# A minibinder against a QdtA cupin domain

A phenylalanine on one of the target's helices sat between both helices of the starting binder, in a site that also took in strands and loops. The target was a sugar 3,4-ketoisomerase QdtA cupin domain-containing protein from Nitrosomonadales, possibly a single domain of it, and the minibinder had 74 residues.

Target sequence: MDKQLIQRVKLLDLVCNEDDRGSLVVIEEQDNLPFIPKRIFFINVHSSSSVRAGHSSSSEELIVAVNGAVTIDLDNGEQQISLRLEEKNKALWLRPGVWLKLTEFTPGTILLVAASILFSETQYFKKPQRLSVD

Starting binder: HTPEEDRELDEELDLLALNMKVARDLISDHQDLLAKVKDTDEGLADFFRSNISAAKARLAVLQRRYRVVKRIRN

Predicted structure:
């Protein structure tokens, strides 16, 4: 089930159906989609030594490791945690203003990111921001 | 400019630089993905092209603002 890790950060379970041929992972309203996405984009990483993000944004984001794995450092302005995102059936939900840094990628990692506002309307910050209530 | 005005302009330049870097990384990520599919899946290629286009448009806006703020700072 869904788990709040720190204020404004939750780890969600996605529906996953597996058999000998592979797996189907579902992101669907009512089950595990906490906002209506306005855009979907990918982060594509070649090298395990890459460090990405290191910012917060004005958007909600839902992050899924569709291939590979990554360590995510998170800071909501009051608490810091790290987690390993490595299962295709897990989604990390960030409310606006949560700071994140992405490290320790497996080679060829691809992250799918759904965001609540258009890129043209998104602002990024160097530090956590208090942009939403808990 | 006063020292406070200089700090505010420098902070705006720093934020603009950060947002430009995000746009550049998005372009790079999607260009790499586009290269993998452009000959085999036109629908997915168009999706990556759309992300690249939006990021380039945003980058152009940010670059224009950066030049304006930089000129004021000088």
């Amino acid at each position: 089930m869904d788990k709040q890790l720190i204020q404004r950060v939750k780890l969600l379970d996605l529906v996953c159906n597996e058999d000998d041929r592979g797996s189907l992972v579902v992101i669907e309203e009512q089950d595990n989609l906490p906002f209506i996405p306005k855009r979907i984009f990918f982060i594509n990483v070649h090298s395990s030594s890459s460090v990405r993000a290191g910012h917060s944004s004005s958007s909600e984001e839902l992050i899924v490791a569709v291939n590979g794995a990554v360590t995510i450092d998170l800071d909501n302005g009051e608490q810091q945690i790290s987690l390993r995102l490595e299962e295709k059936n897990k989604a990390l939900w960030l409310r606006p203003g949560v700071w994140l840094k992405l490290t320790e990628f497996t080679p060829g990692t691809i992250l799918l990111v759904a965001a609540s506002i258009l890129f043209s309307e998104t602002q990024y910050f160097k530090k956590p921001q208090r942009l939403s209530v808990d | 400019h006063t020292p406070e005005e200089d700090r505010e302009l420098d902070e705006e330049l720093d934020l603009l630089a950060l947002n430009m870097k995000v746009a550049r990384d998005l372009i790079s990520d999607h260009q790499d993905l586009l290269a993998k599919v452009k000959d085999t899946d036109e629908g997915l290629a168009d999706f990556f092209r759309s992300n690249i286009s939006a990021a380039k448009a945003r980058l152009a806006v940010l670059q224009r603002r950066y030049r304006v703020v930089k000129r004021i700072r000088n």

All structures and binding outcomes here were computed predictions, and none was measured at the bench. Each design carried one or more replacements in the parent, meaning the best binder up to that point.

## The Phe119 helix and the Asn44–His46 edge

Design 1 changed alanine 54 to phenylalanine on the binder's second helix, where the alanine had only grazed the target's Phe119. In this variant, the predicted bond with the target was weaker than in the parent, which was retained. The new ring also did no more than graze Phe119, so it probably added bulk without burying useful surface.

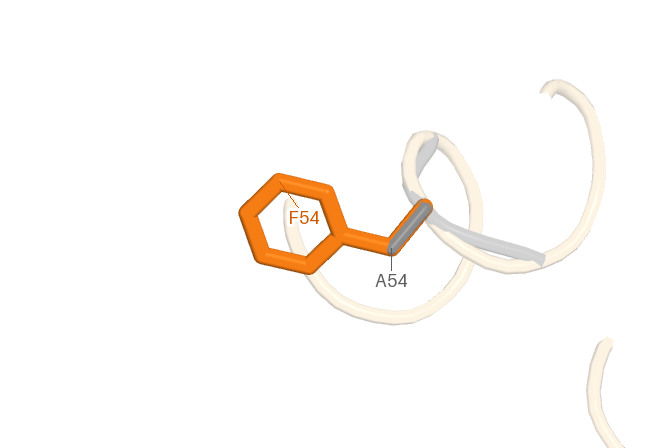
Alanine 54 to phenylalanine, with the old side chain gray and the new one orange; target residues, blue in close-ups, were too distant to draw. These views use one predicted model apiece and draw its polar contacts as dashes; the description keeps to bonds found in a majority of the models.

Design 2 changed aspartate 25 to glutamate and aspartate 32 to glutamate, both on the first helix. Asp25 had scarcely reached the target's Arg52, while Asp32 had hydrogen-bonded to its His46. The variant was predicted to be a better binder and became the parent. Glu25 formed a salt bridge with Arg52, and Glu32 hydrogen-bonded to the target's Asn44 as well as His46. An extra methylene probably brought each carboxylate within reach of its partners, though neither replacement was tested alone.

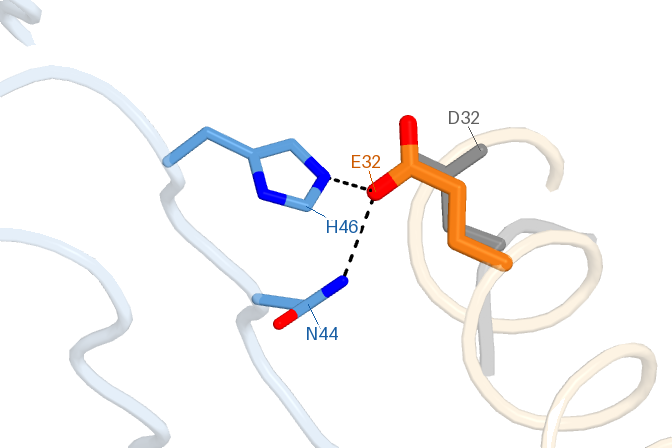
Aspartate 32 to glutamate, beside the target's Asn44 and His46.

Design 3 changed lysine 21 to arginine, alanine 54 to valine and arginine 58 to glutamine. Lys21 and Ala54 had brushed the target's Ala53 and Phe119, respectively. Arg58 had rested against the target's Phe119 and Ser120 and hydrogen-bonded to the backbone of Ser120 and Thr122. Modelled target engagement improved, and all three replacements were carried forward. Arg21 bonded to the Ala53 backbone, and Val54 settled against Phe119. Gln58 stayed against Phe119 and Ser120 without the backbone bonds, while the binder's Ala55 lost touch with Phe119. The gains apparently outweighed the losses, but no single replacement could be credited.

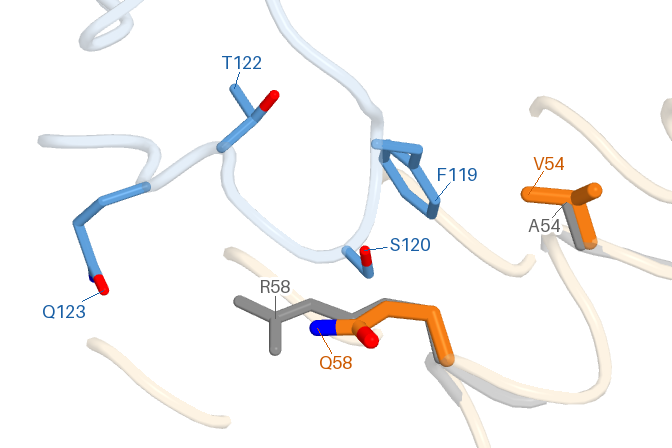
Arginine 58 to glutamine and alanine 54 to valine, with the target's Phe119, Ser120, Thr122 and Gln123.

Design 4 changed aspartate 14 to glutamate, glutamate 32 to isoleucine and valine 54 to alanine. On the target, Asp14 had paired with Lys126, Glu32 had bonded to Asn44 and His46, and Val54 had leaned on Phe119. The predicted bond was far weaker than in the parent, and the design was dropped. Glu14 kept the salt bridge, but Ile32 merely lay against His46 and Ala54 hardly reached Phe119. The lost hydrogen bonds and thinner packing were both plausible causes.

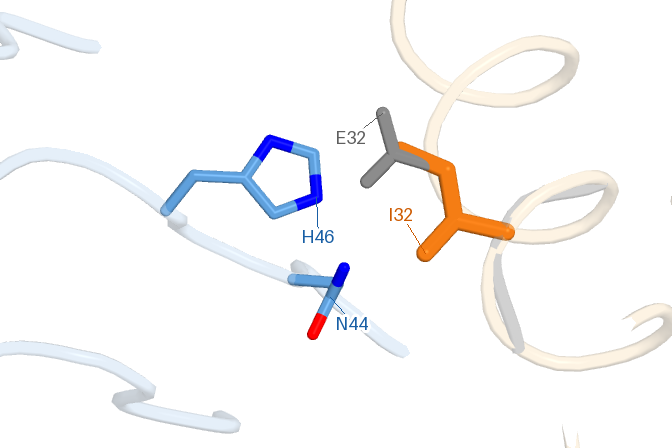
Glutamate 32 to isoleucine, beside the target's Asn44 and His46.

## The aromatic centre and its polar borders

Design 5 changed leucine 18 to phenylalanine, leucine 26 to valine and leucine 33 to phenylalanine along the first helix. Leu18 had nestled among the target's His55, Tyr124, Phe125 and Lys126, Leu26 against its Phe41 and Phe119, and Leu33 against its Phe42 and Asn44. The variant was predicted to be a far worse binder than the parent and was discarded. It could not be placed reliably on the target, so a poor fit of the resized side chains remained a guess.

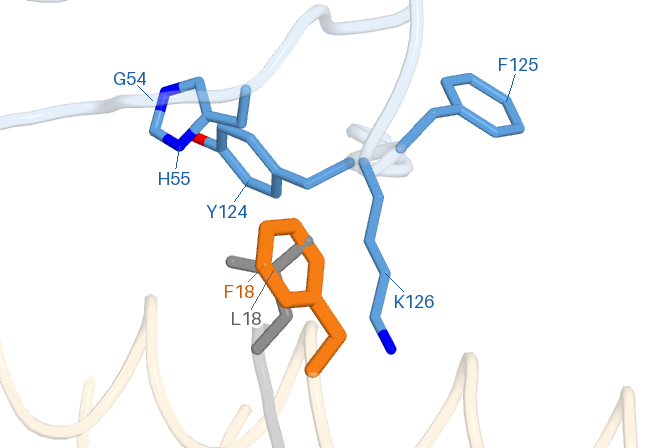
Leucine 18 to phenylalanine, with the target's Gly54, His55, Tyr124, Phe125 and Lys126.

Design 6 changed leucine 26 to phenylalanine and asparagine 51 to glycine. Leu26 had contacted the target's Phe41 and Phe119, while Asn51, on the second helix, had touched Phe41 and hydrogen-bonded to the target's Ile40 backbone. Computed engagement fell sharply, and the parent stood. No dependable binding arrangement emerged. The larger ring may have crowded the interface, or glycine may have loosened the helix while removing a hydrogen bond.

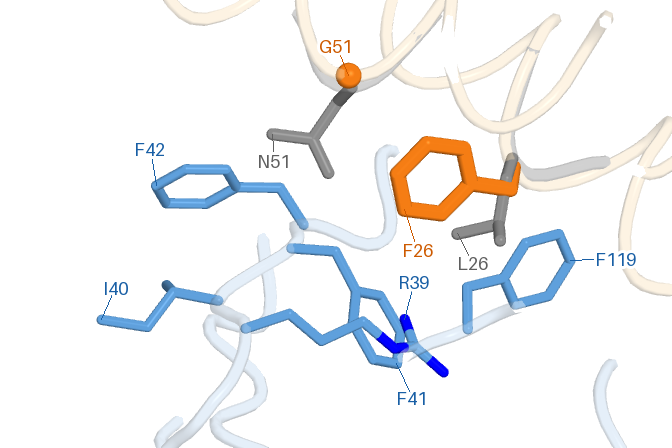
Leucine 26 to phenylalanine and asparagine 51 to glycine, with the target's Arg39, Ile40, Phe41, Phe42 and Phe119.

Design 7 changed only glutamate 32 to lysine, replacing the hydrogen-bond partner of the target's Asn44 and His46. The predicted bond with the target was far weaker, so glutamate stayed. Lys32 touched His46 but bonded to neither residue. Farther away, the binder's Asp14 and Leu18 lost contact with the target's Lys126 and His55, respectively. This edge probably suited a hydrogen-bond acceptor, a role that lysine's charged amine cannot fill.

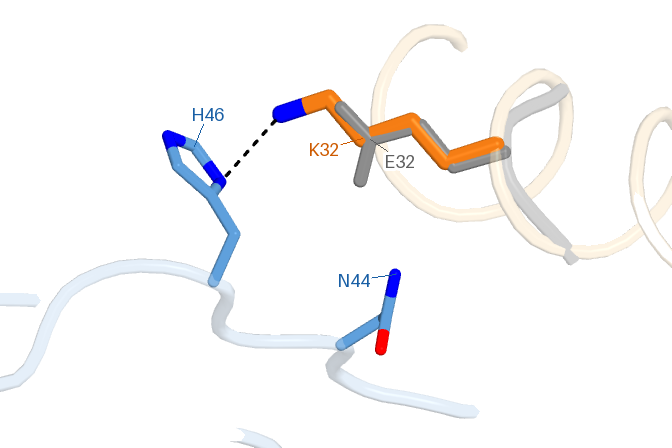
Glutamate 32 to lysine, beside the target's Asn44 and His46.

Design 8 changed arginine 21 to glutamine and valine 54 to isoleucine. Arg21 had bonded to the target's Ala53 backbone, and Val54 had rested on its Phe119. The variant was predicted to be about as good a binder as the parent, which was kept. Gln21 found no lasting contact, while Ile54 still met Phe119. Either both replacements mattered little or their effects cancelled.

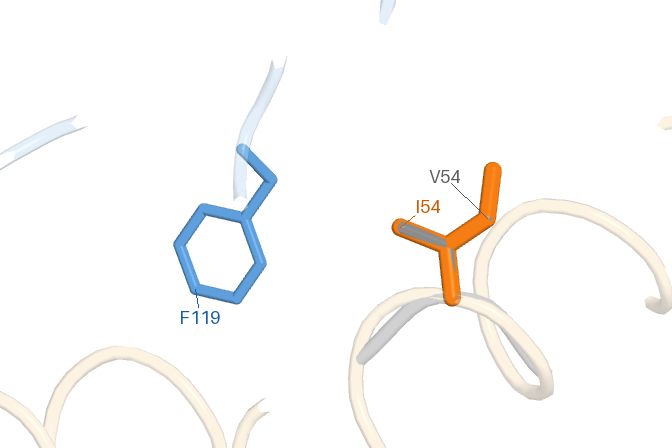
Valine 54 to isoleucine, beside the target's Phe119.

## The Gln123–Phe125 loop and the Phe42 strand

Design 9 changed leucine 15 to tyrosine on the first helix, where the leucine had only skimmed the target's Gln123, Tyr124 and Phe125. Predicted engagement improved, and this design became the parent. Tyr15 lay against Gln123 and Phe125 and hydrogen-bonded to Gln123. Its longer, hydroxyl-tipped ring probably closed a gap that leucine had left beside the loop.

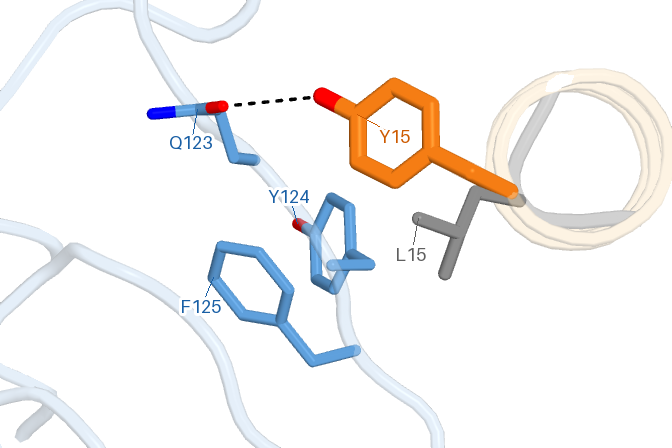
Leucine 15 to tyrosine, with the target's Gln123, Tyr124 and Phe125.

Design 10 changed alanine 23 to glutamate and phenylalanine 48 to leucine. Ala23 had sat against the target's Phe119, and Phe48, on the second helix, against its Phe42. The modelled bond was weaker than in the parent, and neither replacement was kept. Leu48 still met Phe42, but Glu23 made little contact with Phe119. The binder's Val22 and Gln58 also came off Phe119, and its His30 lost a hydrogen bond to the Phe42 backbone. A charge beside Phe119 may have disturbed the packing, although the smaller residue at 48 could have contributed.

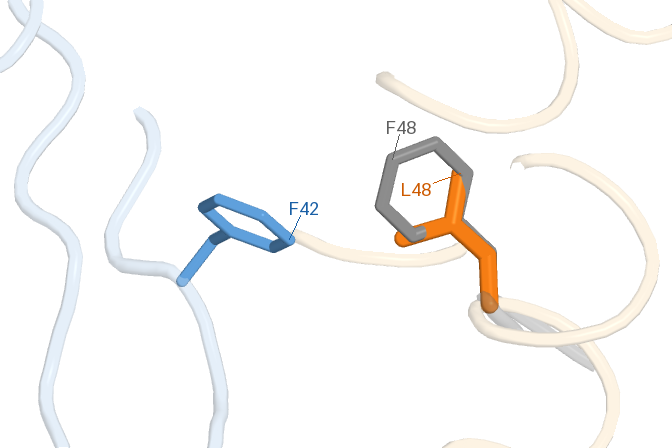
Phenylalanine 48 to leucine, beside the target's Phe42.

Design 11 changed glutamate 25 to aspartate, glutamate 32 to aspartate and glutamine 58 to asparagine. On the target, Glu25 had paired with Arg52, Glu32 had bonded to Asn44 and His46, and Gln58 had touched Phe119 and Ser120. The variant was predicted to be a worse binder than the parent and was set aside. Asp25 lost the salt bridge, Asp32 bonded only to His46, and Asn58 touched only Phe119. Each side chain had kept its functional group but lost a methylene, which suggested that reach mattered.

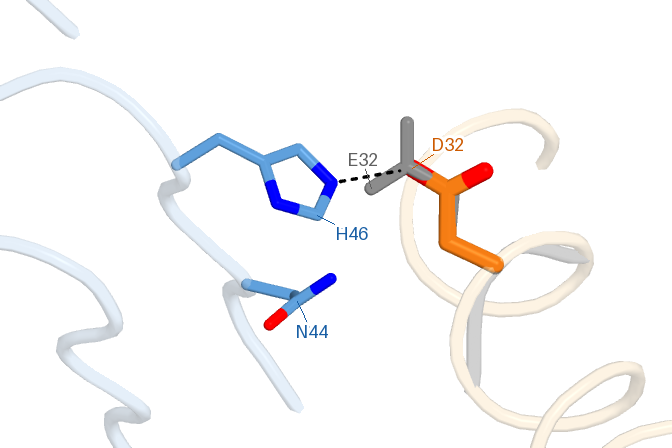
Glutamate 32 to aspartate, beside the target's Asn44 and His46.

Design 12 changed tyrosine 15 to arginine and asparagine 51 to methionine. Tyr15 had engaged the target's Gln123 and Phe125, and Asn51 had bonded to its Ile40 backbone. Predicted engagement was greatly reduced, and the parent remained. Arg15 only brushed the target's Tyr124 and Phe125, while Met51 lay against its Phe41 without the backbone bond. The binder's Phe47 and Val54 also slipped off Ile40 and Phe119, respectively. The methionine's nonpolar contact apparently could not offset losses on both helices.

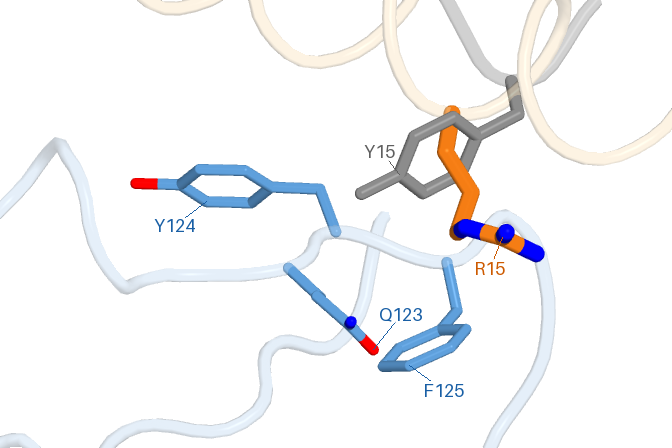
Tyrosine 15 to arginine, with the target's Gln123, Tyr124 and Phe125.

## Tyr124 and the face of the binder's first helix

Design 13 changed asparagine 19 to valine, glutamate 25 to tyrosine and leucine 33 to tryptophan. Asn19 had touched the target's Tyr124 and bonded to its backbone, Glu25 had paired with the target's Arg52, and Leu33 had met its Phe42 and Asn44. The computed bond was far weaker than in the parent, and the design was dropped. Its placement was too uncertain for contacts to explain the result. Any replacement could have been responsible, since valine's side chain cannot hydrogen-bond, tyrosine lacks the charge, and tryptophan is much larger than leucine.

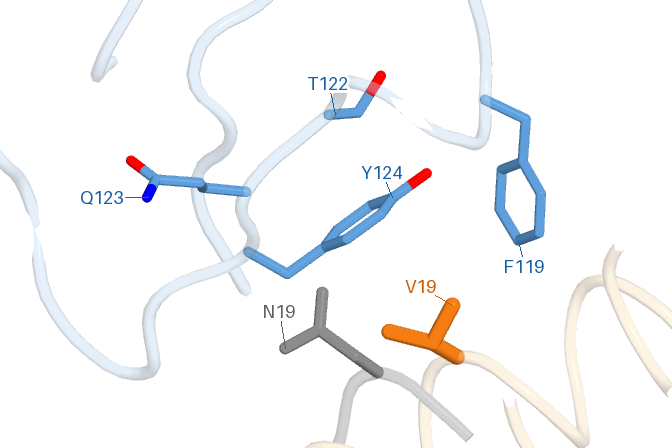
Asparagine 19 to valine, with the target's Phe119, Thr122, Gln123 and Tyr124.

Design 14 changed valine 22 to alanine and glutamate 32 to asparagine. Val22 had fitted against the target's Phe119 and Tyr124, and Glu32 had bonded to its Asn44 and His46. The variant was expected to be a far worse binder than the parent and was not kept. Again, no trustworthy pose was found. Alanine may have left a hollow by the rings, and the shorter, neutral asparagine may have been a poor substitute for the carboxylate.

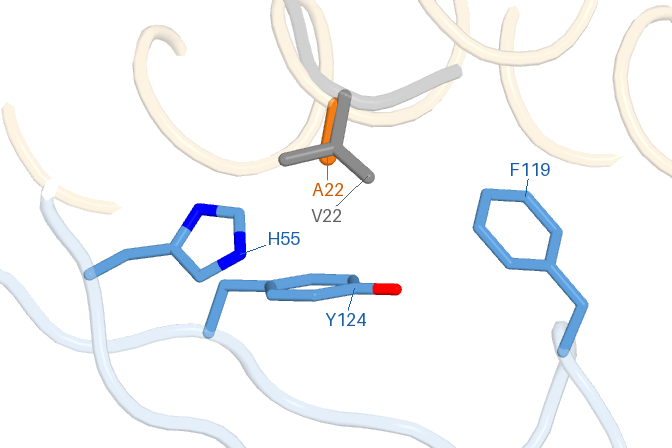
Valine 22 to alanine, with the target's His55, Phe119 and Tyr124.

Design 15 changed tyrosine 15 to leucine and arginine 21 to glutamine. Tyr15 had contacted the target's Gln123 and Phe125, and Arg21 had bonded to its Ala53 backbone. Modelled engagement was reduced, leaving the parent in place. Leu15 retained Phe125 but lost Gln123, and Gln21 had no consistent partner. Losing tyrosine was the likelier cause, because design 9 had isolated its benefit and Gln21 had been tolerated alongside Ile54 in design 8.

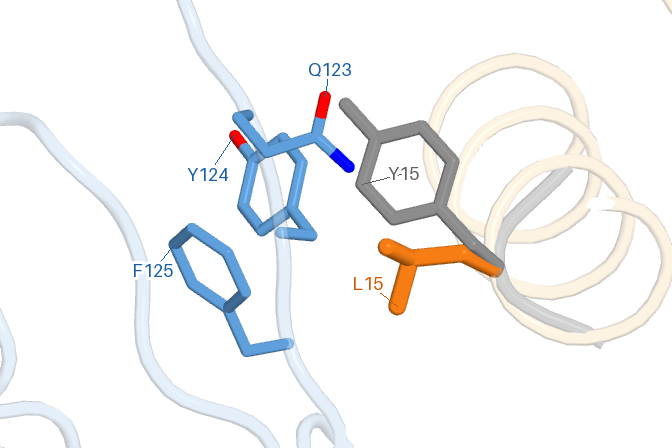
Tyrosine 15 to leucine, with the target's Gln123, Tyr124 and Phe125.

Design 16 changed asparagine 19 to isoleucine and glutamate 32 to phenylalanine. Asn19 had hydrogen-bonded to the target's Tyr124 backbone, and Glu32 to its Asn44 and His46. The predicted bond was far weaker than in the parent, so both replacements were discarded. Ile19 pressed against the target's Phe119 and Tyr124, and Phe32 against Asn44 and His46, but the hydrogen bonds were gone. The binder's Tyr15 also lost its hold on the target's Gln123 and Phe125. Covering polar groups without giving them partners was probably costly.

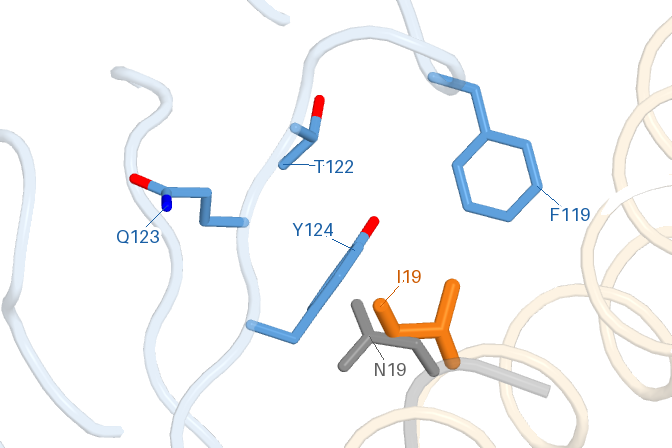
Asparagine 19 to isoleucine, with the target's Phe119, Thr122, Gln123 and Tyr124.

## Around Phe42, Asn44 and Arg52

Design 17 changed only leucine 33 to phenylalanine, where the leucine had rested on the target's Phe42 and Asn44. The variant was predicted to be a far worse binder than the parent, and leucine stayed. Phe33 kept those contacts and also reached the target's Ile110. However, the binder's Glu25 lost its packing against the target's Arg52, and both Phe47 and Asn51 of the binder lost their hold on the target's Ile40. The larger ring probably gained its local contact by shifting the rest of the binder.

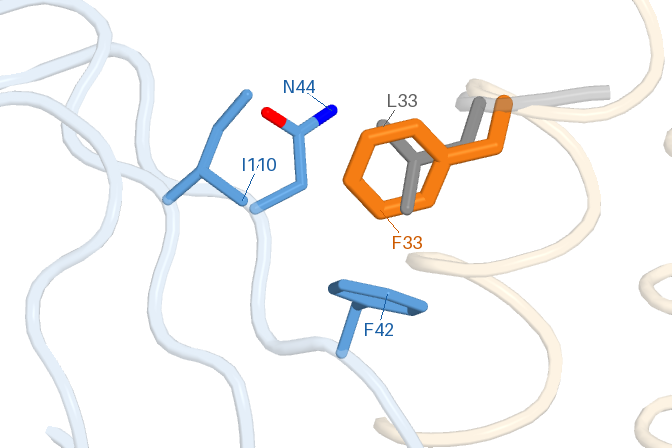
Leucine 33 to phenylalanine, with the target's Phe42, Asn44 and Ile110.

Design 18 changed glutamate 25 to serine, lysine 36 to leucine and phenylalanine 47 to glutamine. On the target, Glu25 had paired with Arg52, Lys36 had grazed Asn44, and Phe47 had covered Ile40 and Phe42. Computed engagement dropped steeply, and the parent was retained. Ser25 made a hydrogen bond to Arg52 in place of the salt bridge, while Leu36 and Gln47 held no stable contacts. The binder's Arg21 and Asn51 also lost their bonds to the target's backbone. The missing charge pair and aromatic packing were likely contributors, though their effects could not be separated.

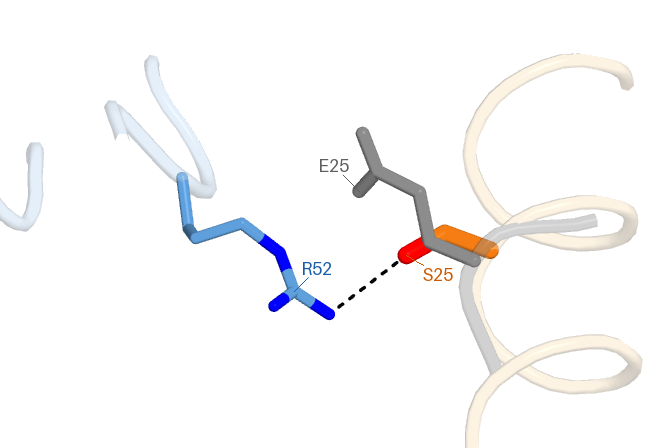
Glutamate 25 to serine, beside the target's Arg52.

## The whole interface

Design 9 was the best overall, with a confidently modelled interface and far better predicted binding than the start. Its accumulated replacements gave it Tyr15, Arg21, Glu25, Glu32, Val54 and Gln58.

Final binder: HTPEEDRELDEELDYLALNMRVARELISDHQELLAKVKDTDEGLADFFRSNISVAKAQLAVLQRRYRVVKRIRN

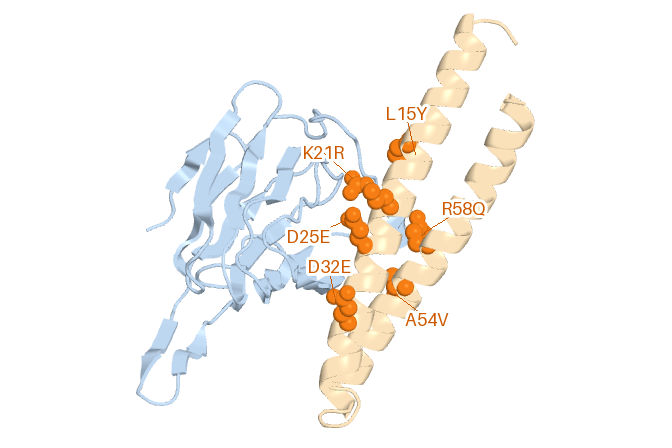
The final complex, with the target pale blue, the binder pale orange and the side chains that differ from the start as orange spheres.

The predictions favored a closely fitted nonpolar centre. The binder's Val22, Ala23, Leu26 and Val54 surrounded the target's Phe119, with Gln58 alongside. Its Leu33, Phe47 and Phe48 covered the target's Phe42, and its Leu18 sat by the target's His55 and Tyr124.

Around that centre, they favored polar side chains long enough to reach their partners. The clearest cases were Tyr15 for the target's Gln123 and Phe125, and Glu32 for its Asn44 and His46. Evidence from combined replacements also supported Glu25 opposite the target's Arg52, and Asn19 and Asn51 for its backbone at Tyr124 and Ile40. The binder's Arg21 appeared less important, while its Asp29 and His30 made polar contacts but were never varied.

The predictions disfavored phenylalanine at binder positions 33 and 54 and lysine at 32, each tested alone. They also went against designs that shortened the glutamates at 25 and 32, or that traded hydrogen-bonding side chains for nonpolar ones.